# Substitutions in a minibinder against a bacterial pyruvate kinase C-terminal domain-containing protein

The target is a bacterial pyruvate kinase C-terminal domain-containing protein: MYFEKAGMENTSACLDAARDAIEDRGYRHIVIASTTGETGLLFSETFKGLLINLVVVTHSYGFKEPNTHEMPDDLRKKIESYGAKVFTGPMLTHSIETAFSAKFSGLYPTLIVANTLRRFGEGAKVCCEIVMMAVDAGIIPEGEEVVAVAGTAKGADTVLVLKSAASKRFLDLKVLEILAKPRG

The starting minibinder is: GDYFTVEDSLVDDQMIVNAAKNPNLLPWERDFLLAAARQALDRTQRLIDYYKEDAQKPGSDAAEDRQMVADLEEMRAKLQAAIARLEAQ

Predicted complex (target, then binder):
């Protein structure tokens, strides 16, 4: 499924695509990107009661300002009350190399990886990253087929099936299927 | 709102801008950064248009959308300057 426009208008279609993939193929793990919690809440509420491992991945703590987090505690708790996990940990593309970029004028490997993946849409890069973040945390098993959901702006417009990998085994990560993404 | 990808891409775009200031780029590095900056500029313009339109819709948070537009317009200017710098090499 390929959308003419990126953005949140595609969220319902992505929800349906993810549900169909889980029901038709029996995937047991789904990873959702969400910063302030709205997308995570929608997916966790819709999938509550299903026998699946639903993981919502946030930005790292301190992403915007030191000692702050963008997801309100009440939304985090509500997502968890539906049986989902909410994971906050180090970003793979916005950590140590970002500190170097702020001080030096280097071209770093994570920038090359990120910009290459963004040629498949903004959500494709995020889908790959959040799956590896979840594997690194031990929340998603490594080497298994998992559903990943992300967007370009608000909401969702991208649904991938990935063979999961830990970040230190990034070269084993595979995009197995593109179930939905924006054309542009 | 839930801005995961836009704030994520703004960090990468700033890294492109920072790398473009390097006076000692290899030819392949300059070529990569120029392509990346042009693609980032196109994305940035589409996002500006998206949030300007969203700010006019009922039920939107227009103040958040205007702040996002301001951040994107600032990045657009930085990317334009980076492209000009890279083209001059």
């Amino acid at each position: 499924m390929y959308f003419e426009k990126a953005g949140m208008e595609n969220t319902s279609a992505c929800l349906d695509a993810a549900r169909d993939a889980i029901e038709d193929r029996g995937y047991r793990h789904i990873v959702i990107a969400s910063t302030t919690g709205e997308t995570g809440l929608l997916f966790s509420e819709t999938f509550k009661g299903l026998l699946i491992n639903l993981v919502v991945v946030t930005h790292s703590y301190g992403f915007k300002e030191p000692n702050t987090h963008e997801m309100p505690d009440d939304l985090r708790k509500k997502i968890e009350s539906y049986g989902a996990k909410v994971f906050t940990g180090p970003m793979l593309t916005h950590s140590i190399e970002t500190a170097f970029s702020a001080k030096f004028s280097g071209l770093y490997p994570t920038l090359i990886v990120a910009n290459t993946l963004r040629r498949f849409g903004e959500g494709a890069k995020v889908c790959c990253e959040i799956v590896m973040m979840a594997v690194d945390a031990g929340i998603i098993p490594e080497g298994e087929e998992v559903v990943a959901v992300a967007g370009t702006a608000k909401g969702a417009d991208t649904v991938l099936v990935l063979k999961s990998a830990a970040s230190k085994r990034f070269l084993d990560l595979k995009v197995l299927e593109i179930l939905a993404k924006p054309r542009g | 709102g839930d801005y995961f990808t836009v704030e994520d891409s703004l960090v990468d775009d700033q890294m492109i801008v920072n790398a473009a200031k390097n006076p000692n780029l290899l030819p392949w590095e300059r070529d990569f950064l120029l392509a990346a900056a042009r693609q980032a500029l196109d994305r940035t313009q589409r996002l500006i248009d998206y949030y300007k339109e969203d700010a006019q819709k009922p039920g939107s948070d227009a103040a958040e959308d205007r702040q996002m537009v301001a951040d994107l317009e600032e990045m657009r200017a930085k990317l334009q300057a980076a492209i000009a710098r890279l083209e001059a090499q």

Every structure and binding outcome here is predicted, and none is measured.

1. If the binder takes on tyrosine 3 to aspartate, phenylalanine 32 to asparagine and tyrosine 50 to tryptophan, its engagement with the target is predicted to be impaired. Trp50 reaches more of the target, but binder positions 32 and 28 both let go of the target's Leu107 and Ile112. Uncovering that hydrophobic patch is a plausible cost. The starting design remains our baseline, the best so far.

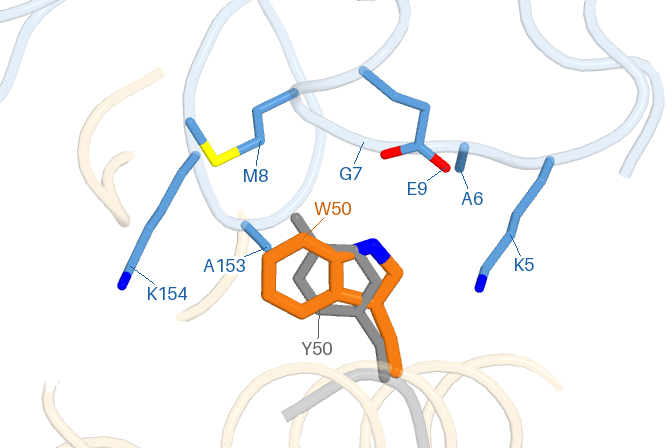
Tyrosine 50 to tryptophan near Met8, Ala153 and Lys154, with the old side chain gray, the new one orange and target residues blue. Throughout, dashed lines are the polar contacts of just the one model drawn; a bond that most other predictions lack is treated as absent in the text.

2. For the aspartate 2 to serine mutant, predicted affinity falls relative to the baseline. Asp2, in the binder's opening loop, hydrogen bonds to the target's Ser34, Thr39 and nearby backbone. Serine only grazes this site, probably lacking the carboxylate's reach and charge.

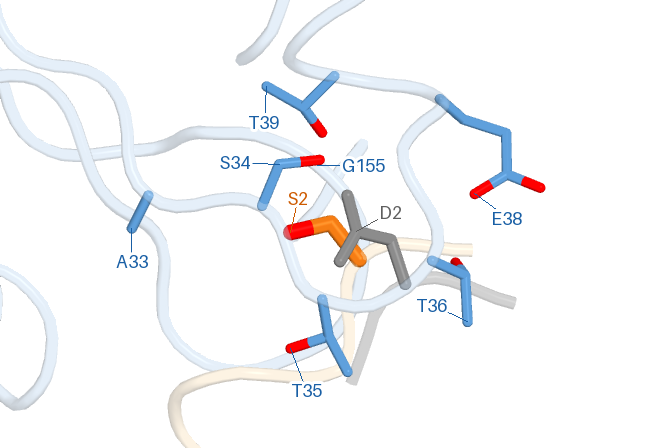
Aspartate 2 to serine beside target Ser34, Thr35, Thr36 and Thr39.

3. Modelled binding after glycine 1 to tyrosine, alanine 35 to aspartate and arginine 43 to lysine is tentatively improved. Tyr1 rests on the target's Lys154. In the binder's second helix, Asp35 gains a salt bridge to target Arg119, while position 43 loses one to target Glu122. The new charge pair may help, though this mutant does not isolate it. All three substitutions enter the baseline.

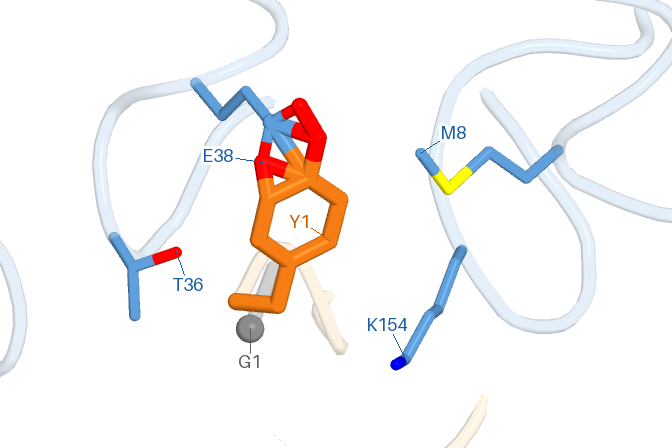
Glycine 1 to tyrosine near target Thr36 and Lys154.

4. As a result of serine 9 to asparagine, lysine 43 to arginine and alanine 77 to arginine, computed affinity is neither gained nor lost. Asn9 hydrogen bonds to the target's Arg118 and Glu122. Arg43 pairs with that glutamate but approaches the positive Arg118, and Arg77 makes no lasting contact. The extra polar contacts bring no evident benefit, so the baseline stays.

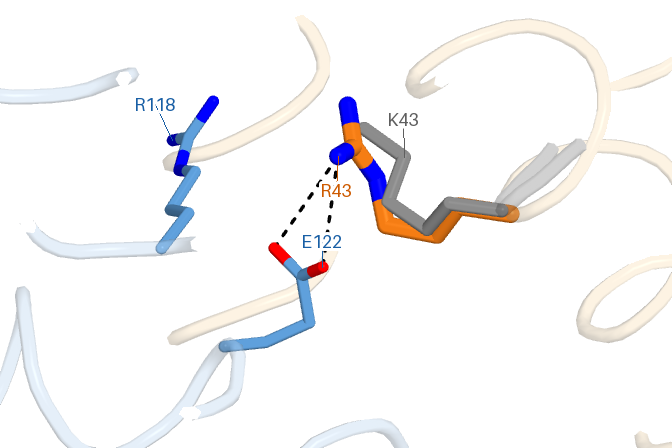
Lysine 43 to arginine beside target Arg118 and Glu122.

5. If the binder takes on phenylalanine 4 to histidine, valine 6 to serine and alanine 19 to glutamine, engagement is expected to be severely impaired. In the baseline, Phe4 of the first helix fills a target pocket that includes Met91, Val126 and Ile130. Polar histidine may suit it poorly, but the mutant cannot be placed reliably, so there are no new contacts to check.

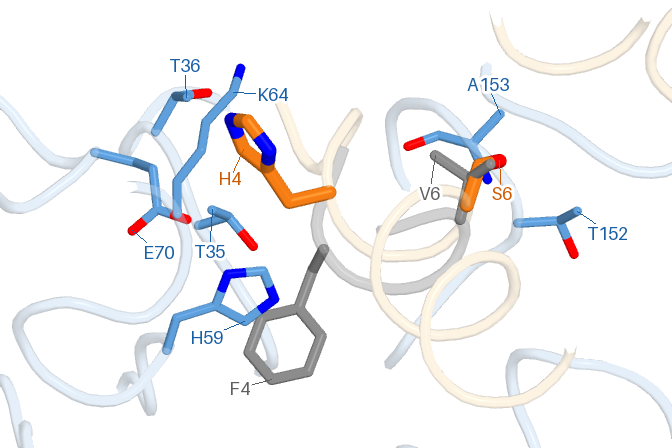
Phenylalanine 4 to histidine and valine 6 to serine, with target Thr35, His59 and Ala153.

6. For the aspartate 8 to glutamate mutant, predicted affinity falls sharply. This first-helix position keeps its salt bridge to the target's Lys125 but loses its hydrogen bonds to His94, and the binder's Tyr3 and Phe4 shift their packing. Since the charge is unchanged, the extra methylene probably spoils a close fit.

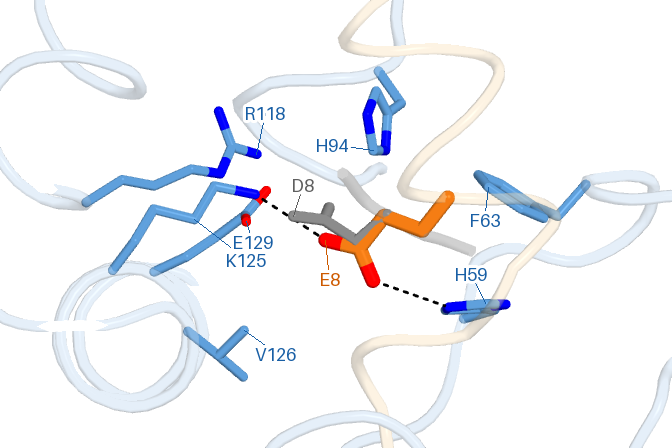
Aspartate 8 to glutamate among target Phe63, His94 and Lys125.

7. Computed binding after aspartate 12 to phenylalanine is tentatively reduced. Asp12, in the first helix, hydrogen bonds to the target's His94 and pairs with its Arg118 and Lys125. The ring trades these bonds for packing, including on target Leu111 and Ala114, while the binder's Asp8 loosens its hold on His94. A bulky ring with no polar atoms seems a poor match here.

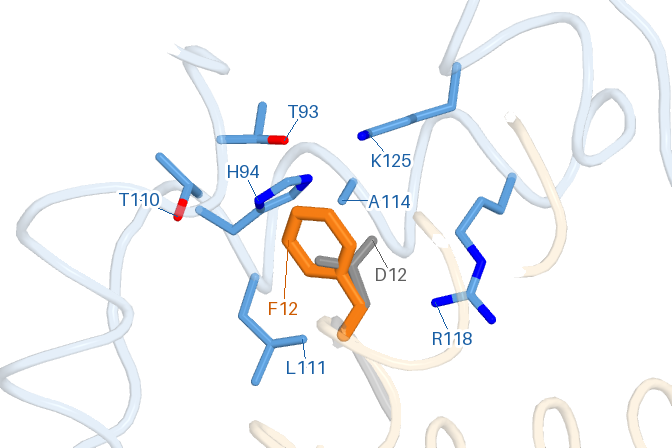
Aspartate 12 to phenylalanine among target His94, Leu111, Ala114 and Lys125.

8. As a result of methionine 15 to isoleucine, a great deal of predicted affinity is lost. Met15 extends from the first helix onto the target's Ser101 and Leu111. Shorter, branched isoleucine may not fit that surface, though without a trustworthy model of this complex the reason stays uncertain.

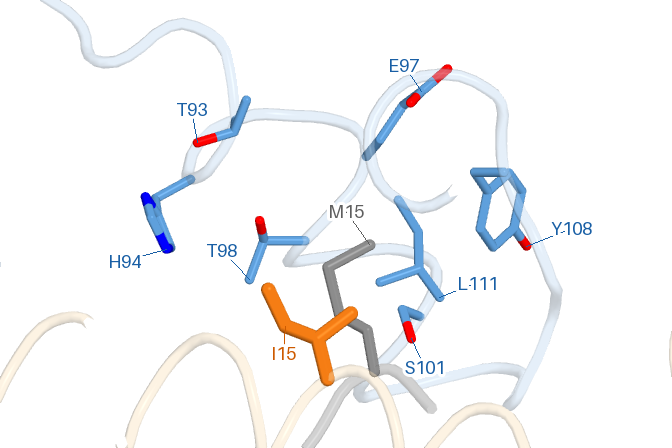
Methionine 15 to isoleucine near target Glu97, Ser101 and Leu111.

9. If the binder takes on tyrosine 1 to glycine, its engagement is predicted to be enhanced. The backbone hydrogen bond to the target's Thr36 survives, while packing on its Lys154 disappears. These contacts do not explain the gain, but they suggest the tyrosine is dispensable. Gly1 joins Asp35 and Lys43 in the baseline.

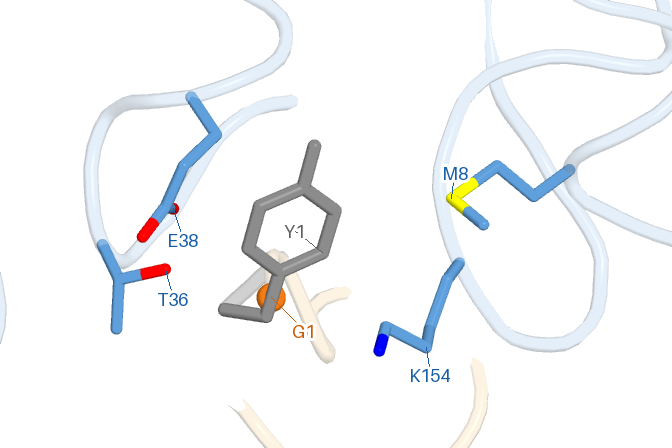
Tyrosine 1 to glycine near target Thr36 and Lys154.

10. For the mutant with tyrosine 3 to glutamine, asparagine 22 to glutamine and tyrosine 50 to asparagine, modelled affinity falls far below the baseline. Gln3 adds hydrogen bonds around the target's Gly151 and Gly155, and Gln22 bonds to the backbone of target Gly106 instead of Ser105. Asn50 gives up the tyrosine's contacts with target Gly7, Met8 and Ala153, a loss that may outweigh the new bonds.

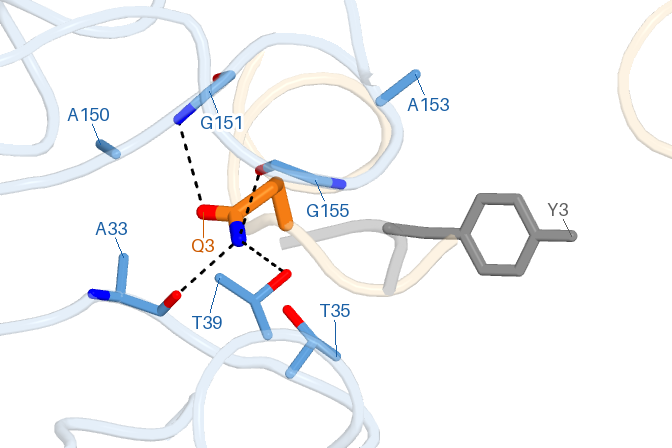
Tyrosine 3 to glutamine among target Ala33, Thr39, Gly151 and Gly155.

11. Predicted binding after phenylalanine 4 to alanine, isoleucine 16 to methionine and glutamine 39 to methionine is greatly reduced. Ala4 still touches the target's Thr35 and His59 but cannot reach Met91, Val126 or Ile130. Met16 eases off target Leu111, and Met39 settles on target Arg119. The emptied pocket is the likeliest cause.

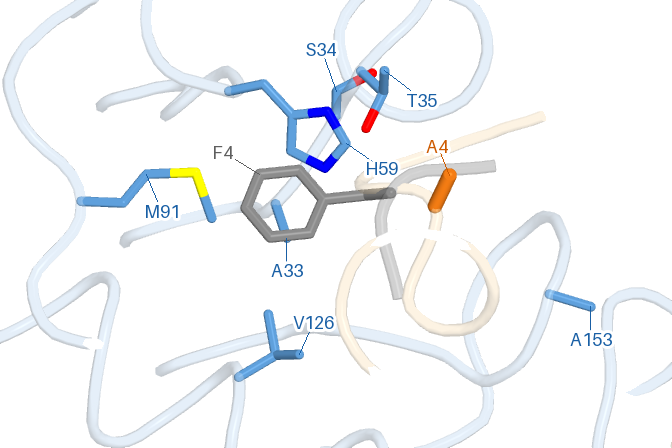
Phenylalanine 4 to alanine among target Thr35, His59, Met91 and Val126.

12. As a result of aspartate 2 to alanine, much computed affinity is lost. The hydrogen bonds to the target's Ser34, Thr35 and Thr39 vanish, and alanine touches only its Lys154. Together with the serine mutant, this suggests that the site depends on the carboxylate's hydrogen bonds, despite the negative target Glu38 nearby.

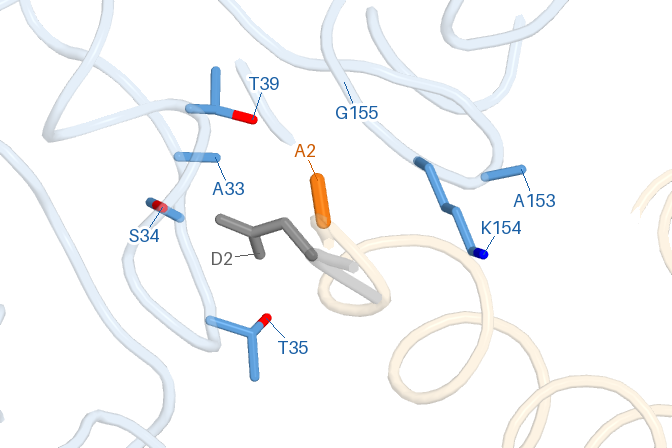
Aspartate 2 to alanine near target Ser34, Thr35, Thr39 and Lys154.

13. If the binder takes on glycine 1 to asparagine, aspartate 12 to methionine and aspartate 54 to asparagine, engagement is expected to be preserved. Positions 12 and 54 lose salt bridges to the target's Arg118 and Lys154. Perhaps in compensation, Met12 lies against target Leu111 and Ala114, Asn1 touches Lys154, and the binder's Asp13 picks up Arg118. The baseline stands.

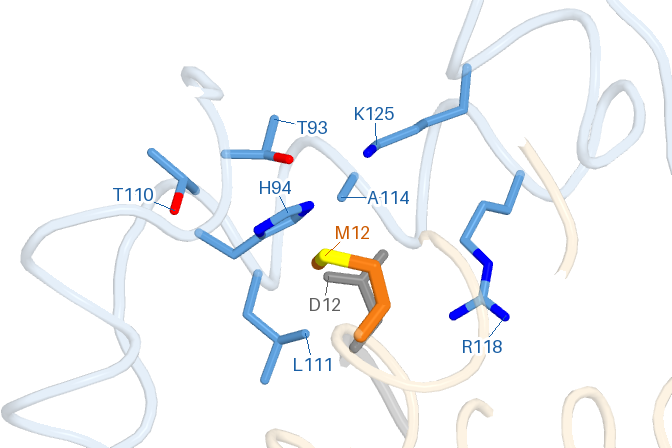
Aspartate 12 to methionine among target His94, Leu111, Ala114 and Arg118.

14. For the lysine 43 to arginine mutant, predicted affinity stays level. Arginine restores the salt bridge to the target's Glu122, possibly offset by repulsion from its Arg118. Lys43 stays in the baseline. Because this mutant differs from the start only by Asp35, that aspartate probably accounts for the progress so far.

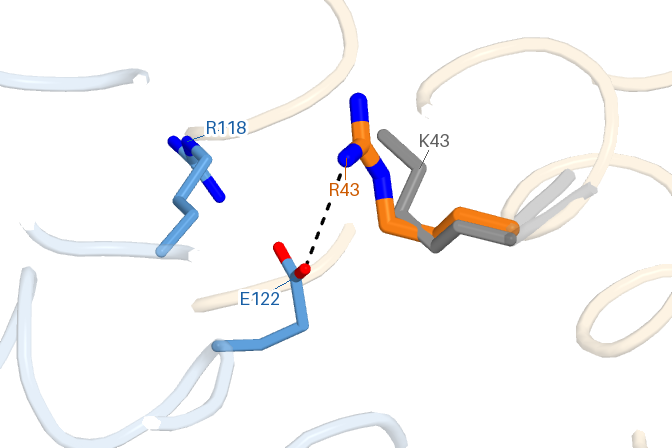
Lysine 43 to arginine with target Arg118 and Glu122.

15. Modelled binding after aspartate 12 to asparagine, alanine 19 to threonine and asparagine 22 to tryptophan is strongly reduced. Asn12 meets the target's Arg118 with a hydrogen bond in place of a salt bridge. Thr19 gains contacts with target Gly106 and Leu107, but binder positions 22 and 18 lose their hydrogen bonds to target Ser105 and Ser101. Any of these losses could contribute.

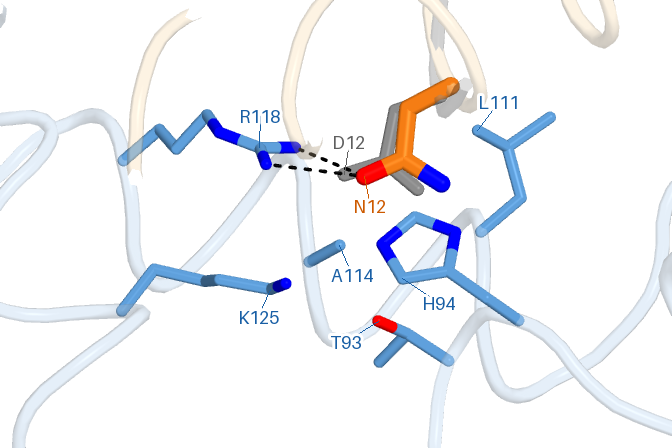
Aspartate 12 to asparagine near target His94 and Arg118.

16. As a result of aspartate 12 to histidine, isoleucine 16 to alanine and lysine 43 to tyrosine, predicted affinity is gained. His12 hydrogen bonds to the target's Thr93 and Lys125 while nestling against His94, Leu111 and Ala114. Ala16 largely withdraws from Leu111, and Tyr43 keeps the contact with target Glu122. Histidine may suit this site by combining packing with hydrogen bonds that phenylalanine and methionine do not make, though its effect is not isolated. All three substitutions join the baseline.

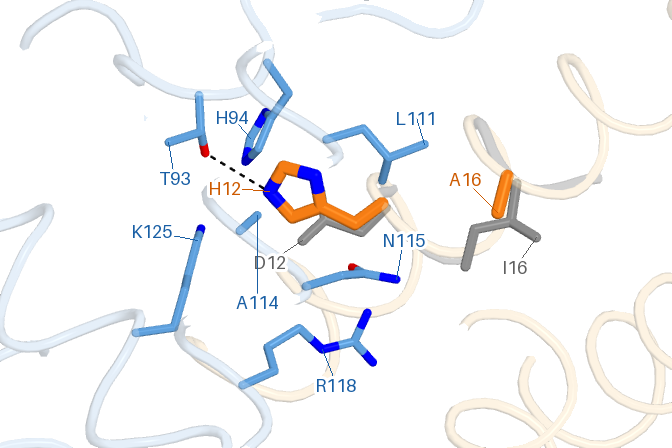
Aspartate 12 to histidine and isoleucine 16 to alanine, with target Thr93, His94, Leu111 and Lys125.

17. If the binder takes on glutamate 53 to tryptophan, its engagement is predicted to be preserved. Glu53, in the second helix, only brushes the target's Lys5, whereas tryptophan leans on its Glu9. This seemingly peripheral contact adds little, and the baseline keeps glutamate.

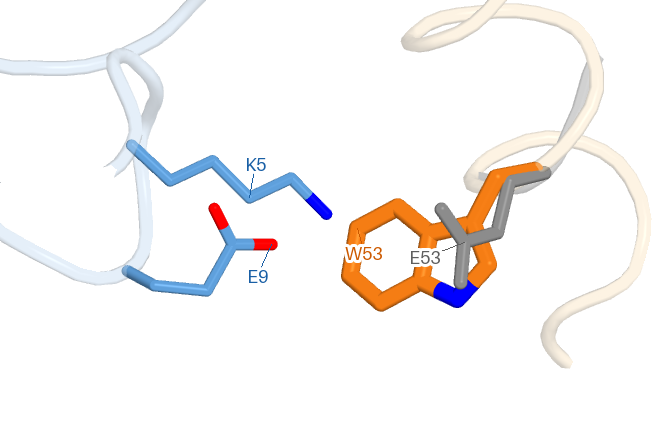
Glutamate 53 to tryptophan near target Lys5 and Glu9.

18. For the mutant with aspartate 8 to glutamine, phenylalanine 32 to leucine and glutamine 39 to glutamate, computed affinity falls. Gln8 hydrogen bonds to the target's His59 and His94 but forfeits the salt bridge to Lys125. Leu32 holds target Ile112 but misses Leu107, and position 39 still hardly reaches target Arg119. The lost charge pair and thinner hydrophobic cover are both plausible causes.

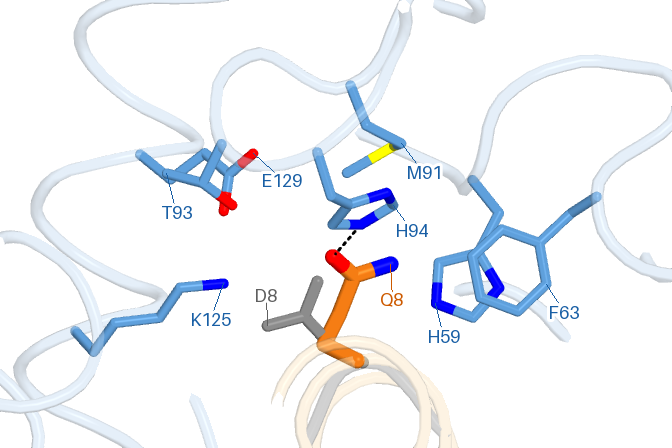
Aspartate 8 to glutamine among target His59, Phe63, His94 and Lys125.

The best design overall is mutant 16, which differs from the start by His12, Ala16, Asp35 and Tyr43. Its interface is modelled with confidence, and its predicted binding is far better than the start's.

Its sequence is: GDYFTVEDSLVHDQMAVNAAKNPNLLPWERDFLLDAARQALDYTQRLIDYYKEDAQKPGSDAAEDRQMVADLEEMRAKLQAAIARLEAQ

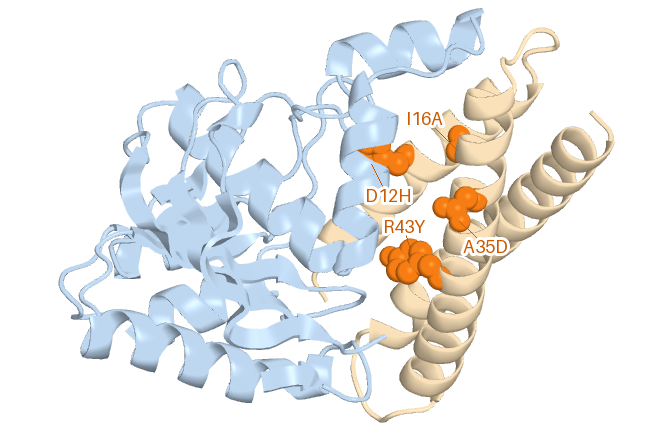
The final complex, with the target pale blue, the binder pale orange and the side chains that differ from the start as orange spheres.

So what does this target want from a binder? At the binder's amino end, the predictions favor aspartate at 2 to hydrogen bond with the target's Ser34 to Thr39 stretch, and phenylalanine at 4 to fill the pocket at Met91 and Val126. Along the first helix, they favor aspartate at 8 for target His94 and Lys125, unbranched methionine at 15, and a side chain at 12 that both packs and hydrogen bonds, as histidine does in the company of Ala16 and Tyr43.

On the second helix, the predictions favor aspartate at 35 opposite target Arg119 and, on the weaker evidence of combined substitutions, aromatic rings at 32 and 50. They argue against tyrosine at 1, smaller side chains at 2 or 4, a longer one at 8, phenylalanine at 12 and isoleucine at 15.